# Fitting an antibody to the loops and helices of a MIP18 family-like domain

How does an antibody grip a surface where greasy side chains, exposed backbone and charged groups lie side by side? This site on a MIP18 family-like domain-containing protein mixes prolines, isoleucines and aromatic rings with serine, glutamine and glutamates. A binder has to cover the nonpolar parts while leaving each polar group either a partner or access to water.

Target sequence: MIEELSEENVRKILSVVKHPAIDRSLLDLGILKKITVEESRVIITLALPFSGIPKQIEDYLAHSVREPIKNLGYEVEVKTTVMNQEELQKFLAMEKEAWGI

Starting antibody Fv: VH: QVQLVQSGAEVKKPGSSVKVSCKASGGTISAYFIHWVRQAPGQGLEYLGYIVAILDMENYNEKFKGRVTITADKSTSTAYMELSSLRSEDTAVYYCAREGFMPGHEGEFYWGQGTMVTVSS VL: DVVMTQSPLSLPVTLGQPASISCRSSQSLVDKFGDNFLYWFQQRPGQSPRRLIYKASIKASGVPDRFSGSGSGTDFTLKISRVEAEDVGVYYCMQNLHEPWTFGQGTKLEIK

Here is the predicted structure of the unmutated complex.
């Protein structure tokens, strides 16, 4: 059955997506910043902890959020931005707690 | 401080293979780039490829046409580079390097001591 | 592949004088956030390389203040404000934006 996507449904689907090096979801880390659903198109905004992260790592993160939604048959656009200071401090605290999994 | 300790020098015949190890002493390798670079005697640096073990991500310089295989064993904190179908032109010092990419680790870049591989008949 | 071209390839310098090494890439090394993916390495005689500079201009930990990097896009420069005897070696630029990652040919710095 194809269920109509909402921002709430997309958030739920993506809430289980974890960071590969930190035992936390991308949602909890603040990396998954914003979801916008327009008809059959989903726009996902990722907030990176700093600019100049290796492109391979950025692409990995983008792929991890794109594929679950793309596999449901939706067009997905992934945008990236950089965390503000408050977001970064929260991220760093969680990284220290969960580093090395 | 992390040190990358590589396996010892090797002398090989053309057509054989070599597998060089790179162990992170005092640290891990899983959430890092592990780069492989070589340097022929009197020559510059040449990039071979990398692995990011925690991501199961690998990339190879196509110049080597599938002769290079890079692997990692996270439990022993050791990366490996295997070069097959050796030629005399593969005589070089082979280096590994560990590069951080997570916040707080992005300034980390350390080289192993190098492993001399000599290919001669 | 991105071609990295260093100039000069041989650089004799008098102790205490400045030195400057150029690196030009065949493609832009700047990303969408304005960061330049360009490293500088130093290799002293008989030693492993060491990273001096990353992101074109950021000194790695433990690198003396006399070293600085600058440039953007396709043109980059490594400068040593006052060359010391320990600075003898070969200097390489490397780009890490476009796979495969590639090095310049190297610049051999010598005391004359």
């Amino acid at each position: 059955m194809i269920e109509e996507l909402s921002e709430e449904n997309v958030r739920k689907i993506l809430s289980v997506v974890k960071h590969p090096a930190i035992d936390r979801s991308l949602l909890d880390l603040g990396i998954l910043k914003k979801i916008t659903v327009e008809e059959s198109r989903v726009i996902i905004t990722l907030a990176l902890p700093f600019s100049g992260i290796p492109k391979q790592i950025e692409d990995y993160l983008a792929h991890s959020v794109r594929e679950p939604i793309k596999n449901l048959g939706y067009e997905v656009e992934v945008k990236t931005t950089v965390m503000n200071q408050e977001e970064l401090q929260k991220f760093l605290a969680m990284e220290k707690e969960a580093w090395g999994i | 401080q992390v040190q990358l300790v590589q396996s010892g020098a090797e002398v090989k015949k053309p057509g054989s293979s070599v597998k060089v190890s790179c162990k992170a002493s005092g640290g891990t390798i899983s959430a890092y780039f592990i780069h492989w670079v070589r340097q022929a005697p009197g020559q510059g640096l040449e990039y071979l490829g990398y692995i990011v073990a925690i991501l199961d991500m690998e990339n190879y310089n196509e110049k080597f046409k599938g002769r290079v295989t890079i692997t990692a064993d996270k439990s022993t904190s050791t990366a490996y580079m295997e070069l097959s179908s050796l030629r005399s032109e593969d005589t070089a010092v082979y280096y590994c390097a560990r590069e951080g990419f997570m916040p707080g680790h992005e300034g980390e870049f350390y080289w192993g001591q190098g492993t001399m591989v000599t290919v001669s008949s | 592949d991105v071609v990295m071209t260093q100039s000069p390839l041989s650089l004799p310098v008098t102790l205490g004088q400045p030195a400057s090494i150029s690196c030009r890439s065949s493609q832009s090394l700047v990303d969408k956030f304005g960061d330049n993916f360009l490293y500088w390495f130093q290799q002293r005689p008989g030693q492993s390389p060491r990273r001096l500079i990353y992101k074109a201009s950021i000194k790695a930990s433990g690198v003396p203040d006399r070293f600085s990097g600058s440039g953007s896009g396709t043109d980059f420069t490594l400068k040593i404000s006052r060359v010391e005897a320990e600075d003898v070696g070969v200097y390489y630029c490397m780009q890490n934006l476009h796979e495969p990652w590639t090095f310049g040919q190297g610049t051999k710095l010598e005391i004359k």

All structures and outcomes here are computed, with each verdict resting on a score for the modelled interface rather than on an experiment. Each variant is compared with the parent sequence, meaning the best design up to that point. Antibody residues are marked heavy or light and numbered sequentially along each chain, and unmarked residues belong to the target.

## The CDR-H2 and CDR-L1 flanks

What happens with heavy T28G/L55I and light F37M/A60D? Heavy Leu55 lies against the target's Pro20 and Tyr60, and light Phe37 against Gly52 and Ile53. The other two positions have no stable contact.

Prediction: The variant is inferior by the score. Heavy Ile55 keeps both partners, but light Met37 holds neither of the ring's. Losing that ring may be the cost, though the four substitutions cannot be separated.

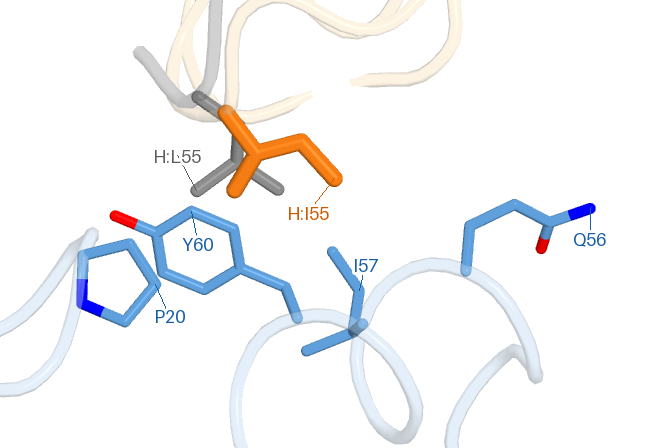
Heavy L55I is shown near Pro20, Gln56, Ile57 and Tyr60, with the old side chain gray, the new one orange and target residues blue. Here and below, any dashes link polar atoms that lie close in one sampled model; the description keeps to bonds found in a majority of the models.

How do two polar side chains fare in CDR-L1, as light F33T/F37Q? Light Phe33 covers Ser51, Thr80, Thr81 and Val82, while light Phe37 rests on Gly52 and Ile53.

Prediction: Predicted affinity falls sharply, and no reliable binding arrangement emerges. At least one of these substitutions seems to disturb important packing.

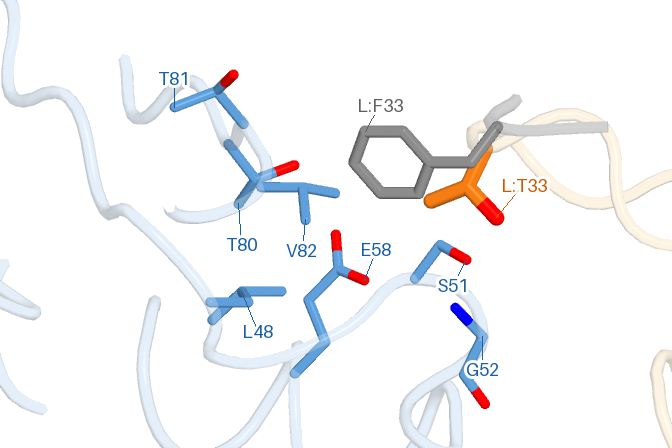
Light F33T is shown with target residues including Ser51, Thr80, Thr81 and Val82.

## CDR-H3 and the loops around it

What does heavy P103H do on its own? This CDR-H3 proline sits against Pro49, Phe50, Phe91 and Glu95.

Prediction: The score is essentially unchanged, and the parent sequence stays. Histidine gains Leu92 and a hydrogen bond to Glu95 but gives up Pro49 and Phe91, plausibly an even trade.

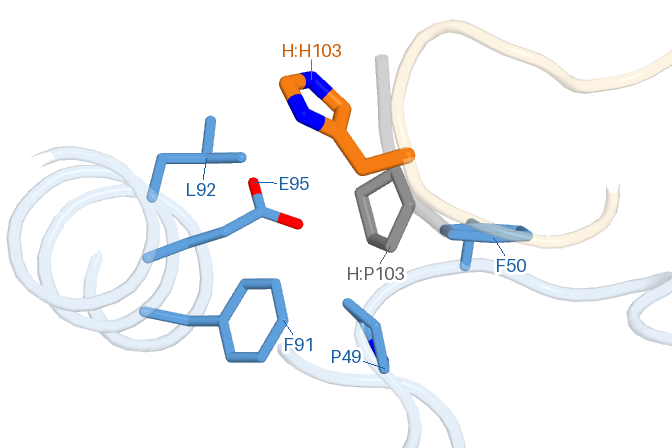
Heavy P103H appears with target Pro49, Phe50, Phe91, Leu92 and Glu95.

What about heavy F33L with light K32L/D35N/F37W? Heavy Phe33 contacts Pro54, Gln56 and Ile57. Light Lys32 forms a salt bridge with Glu58 and a hydrogen bond to Thr80. Light Asp35 hydrogen-bonds to Ser51 and the Gly52 backbone, and light Phe37 covers Gly52 and Ile53.

Prediction: This is a much poorer predicted binder, with no dependable placement on the target. Charge pairing and ring shape change together, so the cause stays open.

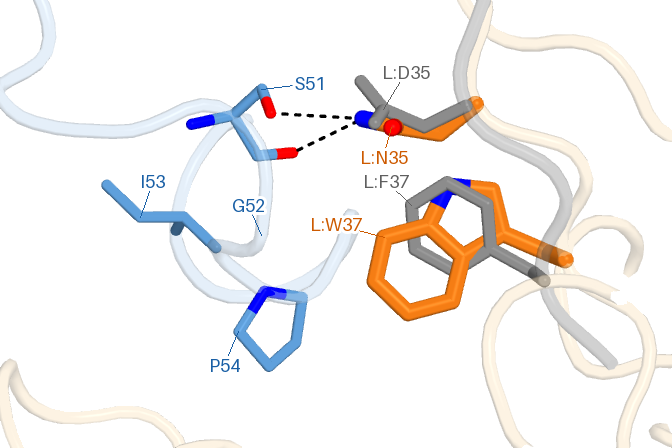
Light D35N/F37W is shown beside target Ser51, Gly52, Ile53 and Pro54.

Where does heavy A31Y/F101M/E106R with light F33L lead? Heavy Ala31 grazes Ala21, heavy Phe101 meets Pro54 and Ile57, and heavy Glu106 leans on Phe50. Light Phe33 spans Ser51 and the strand from Thr80 to Val82.

Prediction: The calculation strongly disfavors it. The modelled complex is too uncertain to show which substitution is responsible.

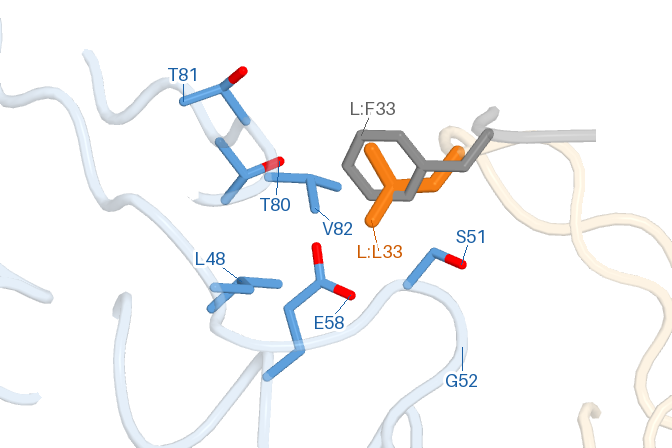
Light F33L appears with target residues including Leu48, Ser51, Thr80 and Val82.

How does an exchange of hydrophobic shapes, heavy I54V/L55I/M57L/M102W, turn out? In CDR-H2, heavy Ile54 touches Pro20 and Ala21, heavy Leu55 touches Pro20 and Tyr60, and heavy Met57 touches Gln56 and Tyr60. In CDR-H3, heavy Met102 lies among His19, Ala21, Ile22 and Trp99.

Prediction: Predicted affinity rises, and all four substitutions enter the parent sequence. Heavy Trp102 reaches His19, Pro20, Ala21, Ile57 and Trp99, while the three CDR-H2 residues gain no partners. The broad indole may fill this patch more fully, although it is never tested alone.

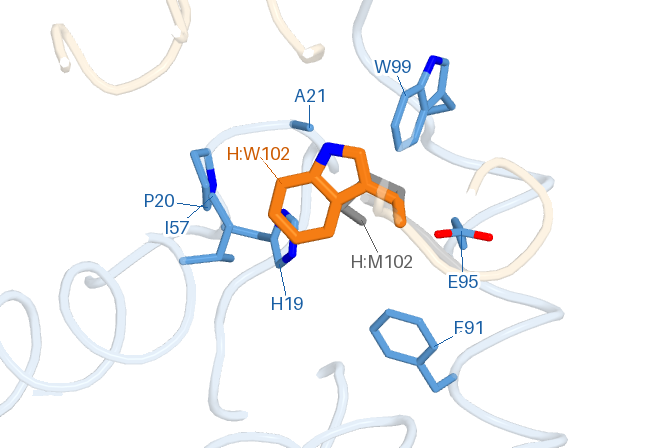
Heavy M102W is shown with target residues including His19, Pro20, Ala21, Ile57 and Trp99.

With tryptophan next door, what follows from heavy P103G? The proline now contacts Pro49, Phe50 and Phe91.

Prediction: The variant is superior by the score and becomes the parent sequence. Glycine only brushes that patch, but the backbone of heavy Gly104 gains a hydrogen bond to Glu95. Heavy Tyr32 also meets Trp99, and heavy Thr28 bonds to the Ile101 backbone. Freed from proline's ring, the loop probably settles into a closer fit.

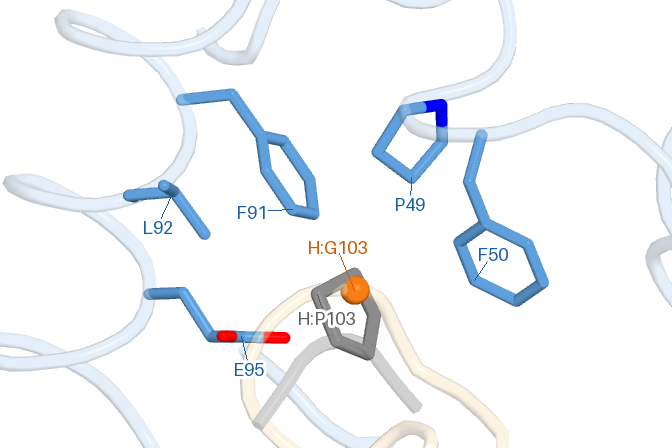
Heavy P103G appears beside target Pro49, Phe50, Phe91, Leu92 and Glu95.

## CDR-H2 and its neighbors

What is the effect of heavy Y50N? The tyrosine makes only glancing contact with Gln56.

Prediction: The calculation disfavors it. Asparagine has no lasting target contact, but so small a loss explains little. The ring may help support nearby antibody loops.

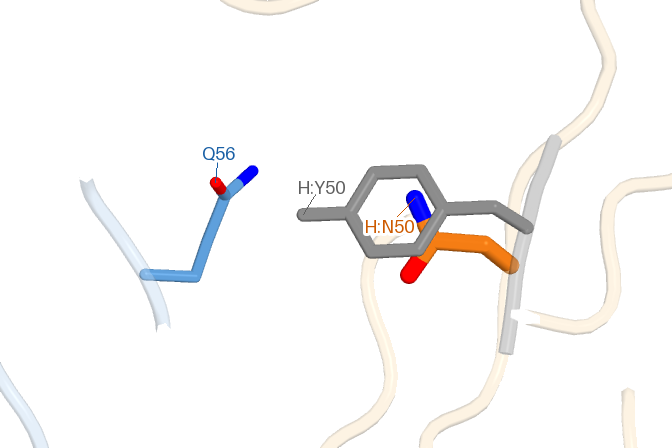
Heavy Y50N is shown with target Gln56.

What comes of heavy V54L/I55L/W102I/G103I? Heavy Val54 and heavy Ile55 share Pro20 and reach Ile101 and Tyr60, respectively. Heavy Trp102 spans His19 to Ala21, Ile57 and Trp99, and heavy Gly103 skims the patch around Phe50 and Phe91.

Prediction: The variant is far inferior by the score and yields no trustworthy complex. Removing the indole while stiffening the loop with branched residues could spoil the CDR-H3 fit, though CDR-H2 changes too.

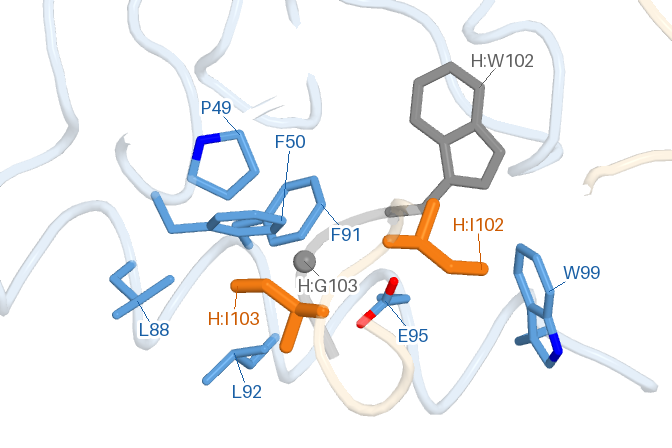
Heavy W102I/G103I appears with target residues including Phe50, Phe91, Glu95 and Trp99.

How does heavy Y50H fare alongside light K32R? The tyrosine just reaches Gln56, and the lysine pairs with Glu58.

Prediction: Predicted affinity falls. Light Arg32 keeps the salt bridge and adds a hydrogen bond to Thr80, whereas heavy His50 makes no stable contact. Given the asparagine result, losing the tyrosine is the likelier cause.

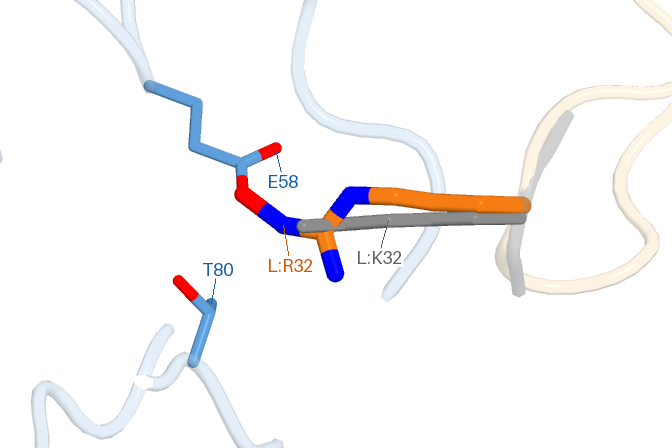
Light K32R is shown with target Glu58 and Thr80.

And heavy V54M alone? The valine rests against Pro20 and Ile101.

Prediction: The result is a poorer predicted binder. Methionine keeps both partners, but heavy Trp102 loses Pro20 and Ala21. The longer side chain may shift how the two loops share this surface.

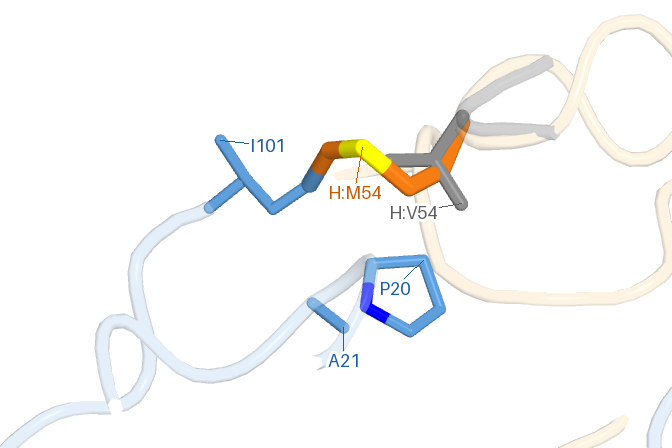
Heavy V54M appears beside target Pro20, Ala21 and Ile101.

## CDR-H1, CDR-L1 and the rim

What happens with heavy F33Y/W102T/G103N and light D31S? Heavy Phe33 covers Pro54 and Ile57, and heavy Trp102 bridges the His19 loop, Ile57 and Trp99. Heavy Gly103 lightly meets the Phe91 patch, as light Asp31 does Gly52.

Prediction: Predicted affinity drops steeply, and the antibody finds no convincing position. This second setback involving heavy Trp102 and Gly103 suggests that the pair matters, without isolating it.

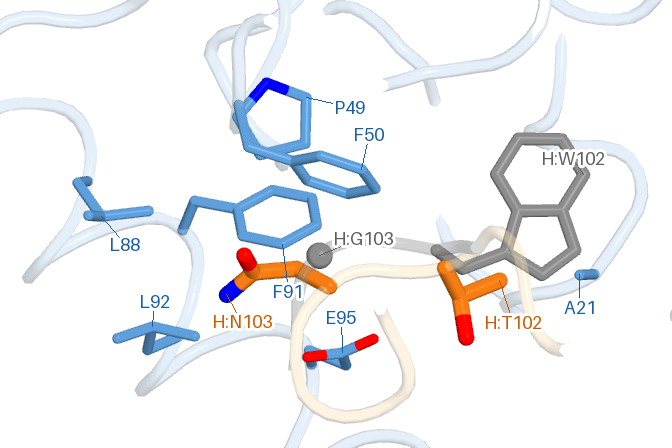
Heavy W102T/G103N is shown with target residues including Ala21, Phe50, Phe91 and Glu95.

What about heavy T28G with light K59R? The threonine touches Ile101 and hydrogen-bonds to its backbone, while the lysine has no regular target partner.

Prediction: The calculation favors this variant, and both substitutions join the parent sequence. Neither new residue holds the target, but heavy Trp102 exchanges Pro20 and Ala21 for Pro49 and Ile53. The benefit appears indirect and cannot be assigned to either substitution, especially as heavy T28G also occurs in the disfavored first variant.

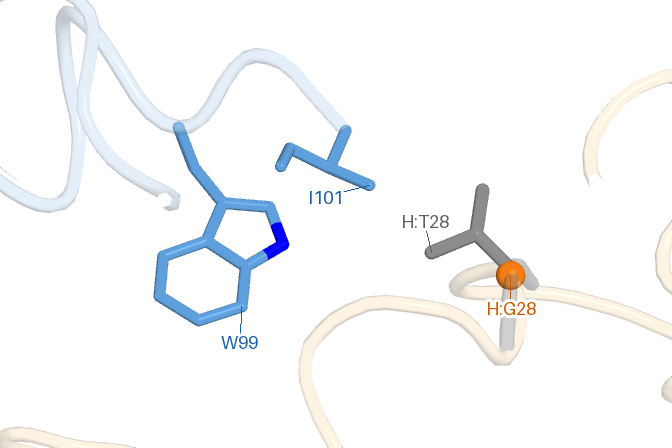
Heavy T28G appears near target Trp99 and Ile101.

How do two aspartates fare, heavy E58D and light F33D? Heavy Glu58 has no settled contact, while light Phe33 covers Leu48, Ser51, Thr80 and Val82.

Prediction: The score stays about level, and the parent sequence is retained. Light Asp33 loses the packing and sits near the like charge of target Glu58, so the contacts do not explain this tolerance. The result does hint that light F37Q is the costlier half of the earlier F33T/F37Q pair.

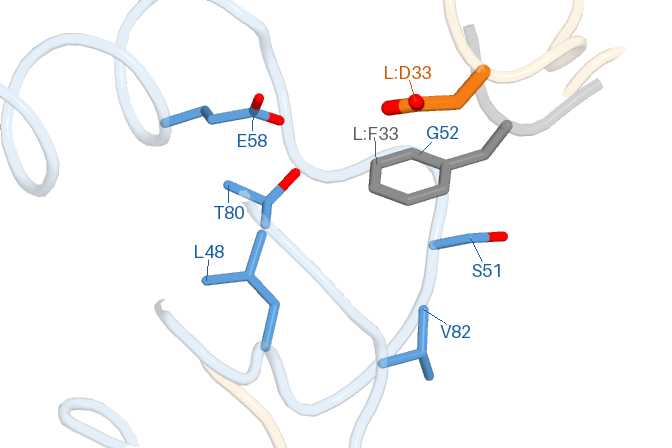
Light F33D is shown with target residues including Leu48, Ser51, Glu58, Thr80 and Val82.

What follows from heavy F33R with light D35Y? The phenylalanine lies on Pro54 and Ile57, and the aspartate hydrogen-bonds to Ser51 and the Gly52 backbone.

Prediction: The variant is strongly disfavored by the calculation. Heavy Arg33 keeps only Pro54, and light Tyr35 keeps the Ser51 bond but loses the backbone one. A charge on a nonpolar patch and a missing hydrogen bond may both contribute.

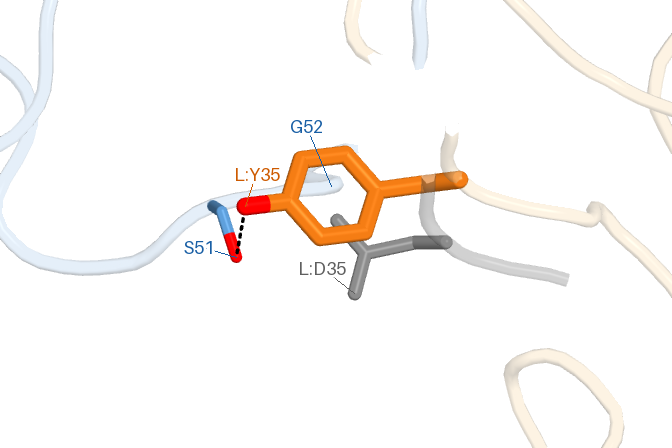
Light D35Y appears beside target Ser51 and Gly52.

What does heavy A31E do? The alanine now nestles against Ala21 and Trp99.

Prediction: This variant is inferior by the score. Glutamate keeps both contacts and adds Gly100, but gains no salt bridge. It probably pays for shedding water without a polar partner in return.

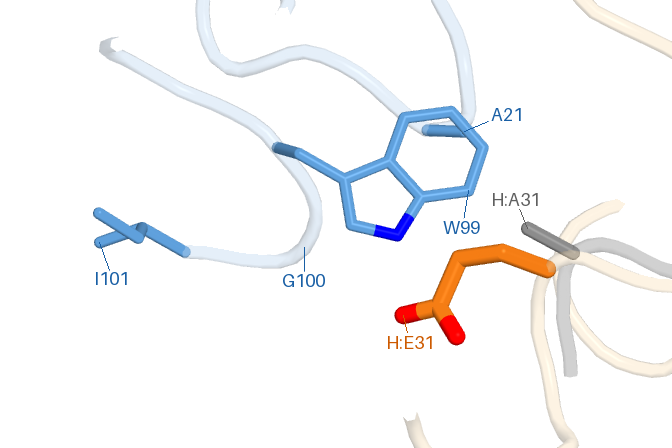
Heavy A31E is shown with target Ala21, Trp99, Gly100 and Ile101.

## The whole interface

The best design carries heavy T28G/I54V/L55I/M57L/M102W/P103G and light K59R. It is a far better predicted binder than the starting antibody, and its interface is modelled with confidence.

Final sequence: VH: QVQLVQSGAEVKKPGSSVKVSCKASGGGISAYFIHWVRQAPGQGLEYLGYIVAVIDLENYNEKFKGRVTITADKSTSTAYMELSSLRSEDTAVYYCAREGFWGGHEGEFYWGQGTMVTVSS VL: DVVMTQSPLSLPVTLGQPASISCRSSQSLVDKFGDNFLYWFQQRPGQSPRRLIYKASIRASGVPDRFSGSGSGTDFTLKISRVEAEDVGVYYCMQNLHEPWTFGQGTKLEIK

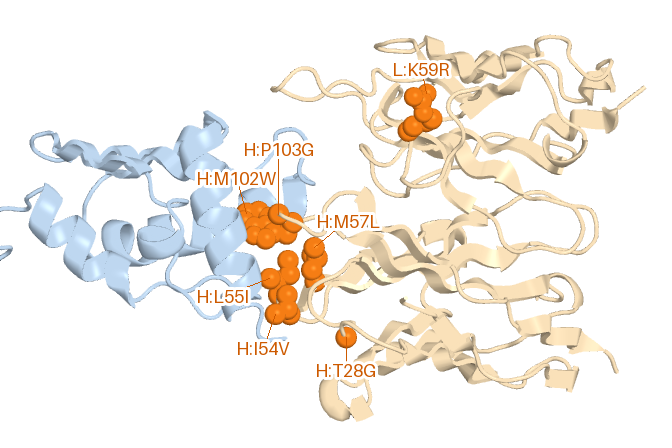
The final complex is shown with the target pale blue, the binder pale orange and the side chains that differ from the start as orange spheres.

What, then, does this target want? The predictions favor a large aromatic followed by a flexible residue in CDR-H3. Heavy Trp102 hydrogen-bonds to His19 and lies among Ile31, Pro49, Ile53, Ile57, Leu61 and Phe91, while heavy Gly103 seems to let the neighboring backbone reach Glu95. Around this center, the favored design has heavy Phe33 and Phe101 over target Pro54 and Ile57, compact hydrophobic residues at heavy 31 and 54, and tyrosine at heavy 50.

On the light chain, the predictions favor keeping light Asp35 and Phe37 against the target loop from Ser51 to Ile53, and the best design retains a positive charge at light 32 facing target Glu58. That evidence comes from combined substitutions, as does the evidence for the heavy-chain phenylalanines and tryptophan. Light Phe33 appears more replaceable than its packing suggests.

The calculations argue against glutamate at heavy 31, methionine at heavy 54 and smaller polar residues at heavy 50. They also disfavor every combination that replaces heavy Phe33, light Phe37 or the heavy Trp102 and Gly103 pair.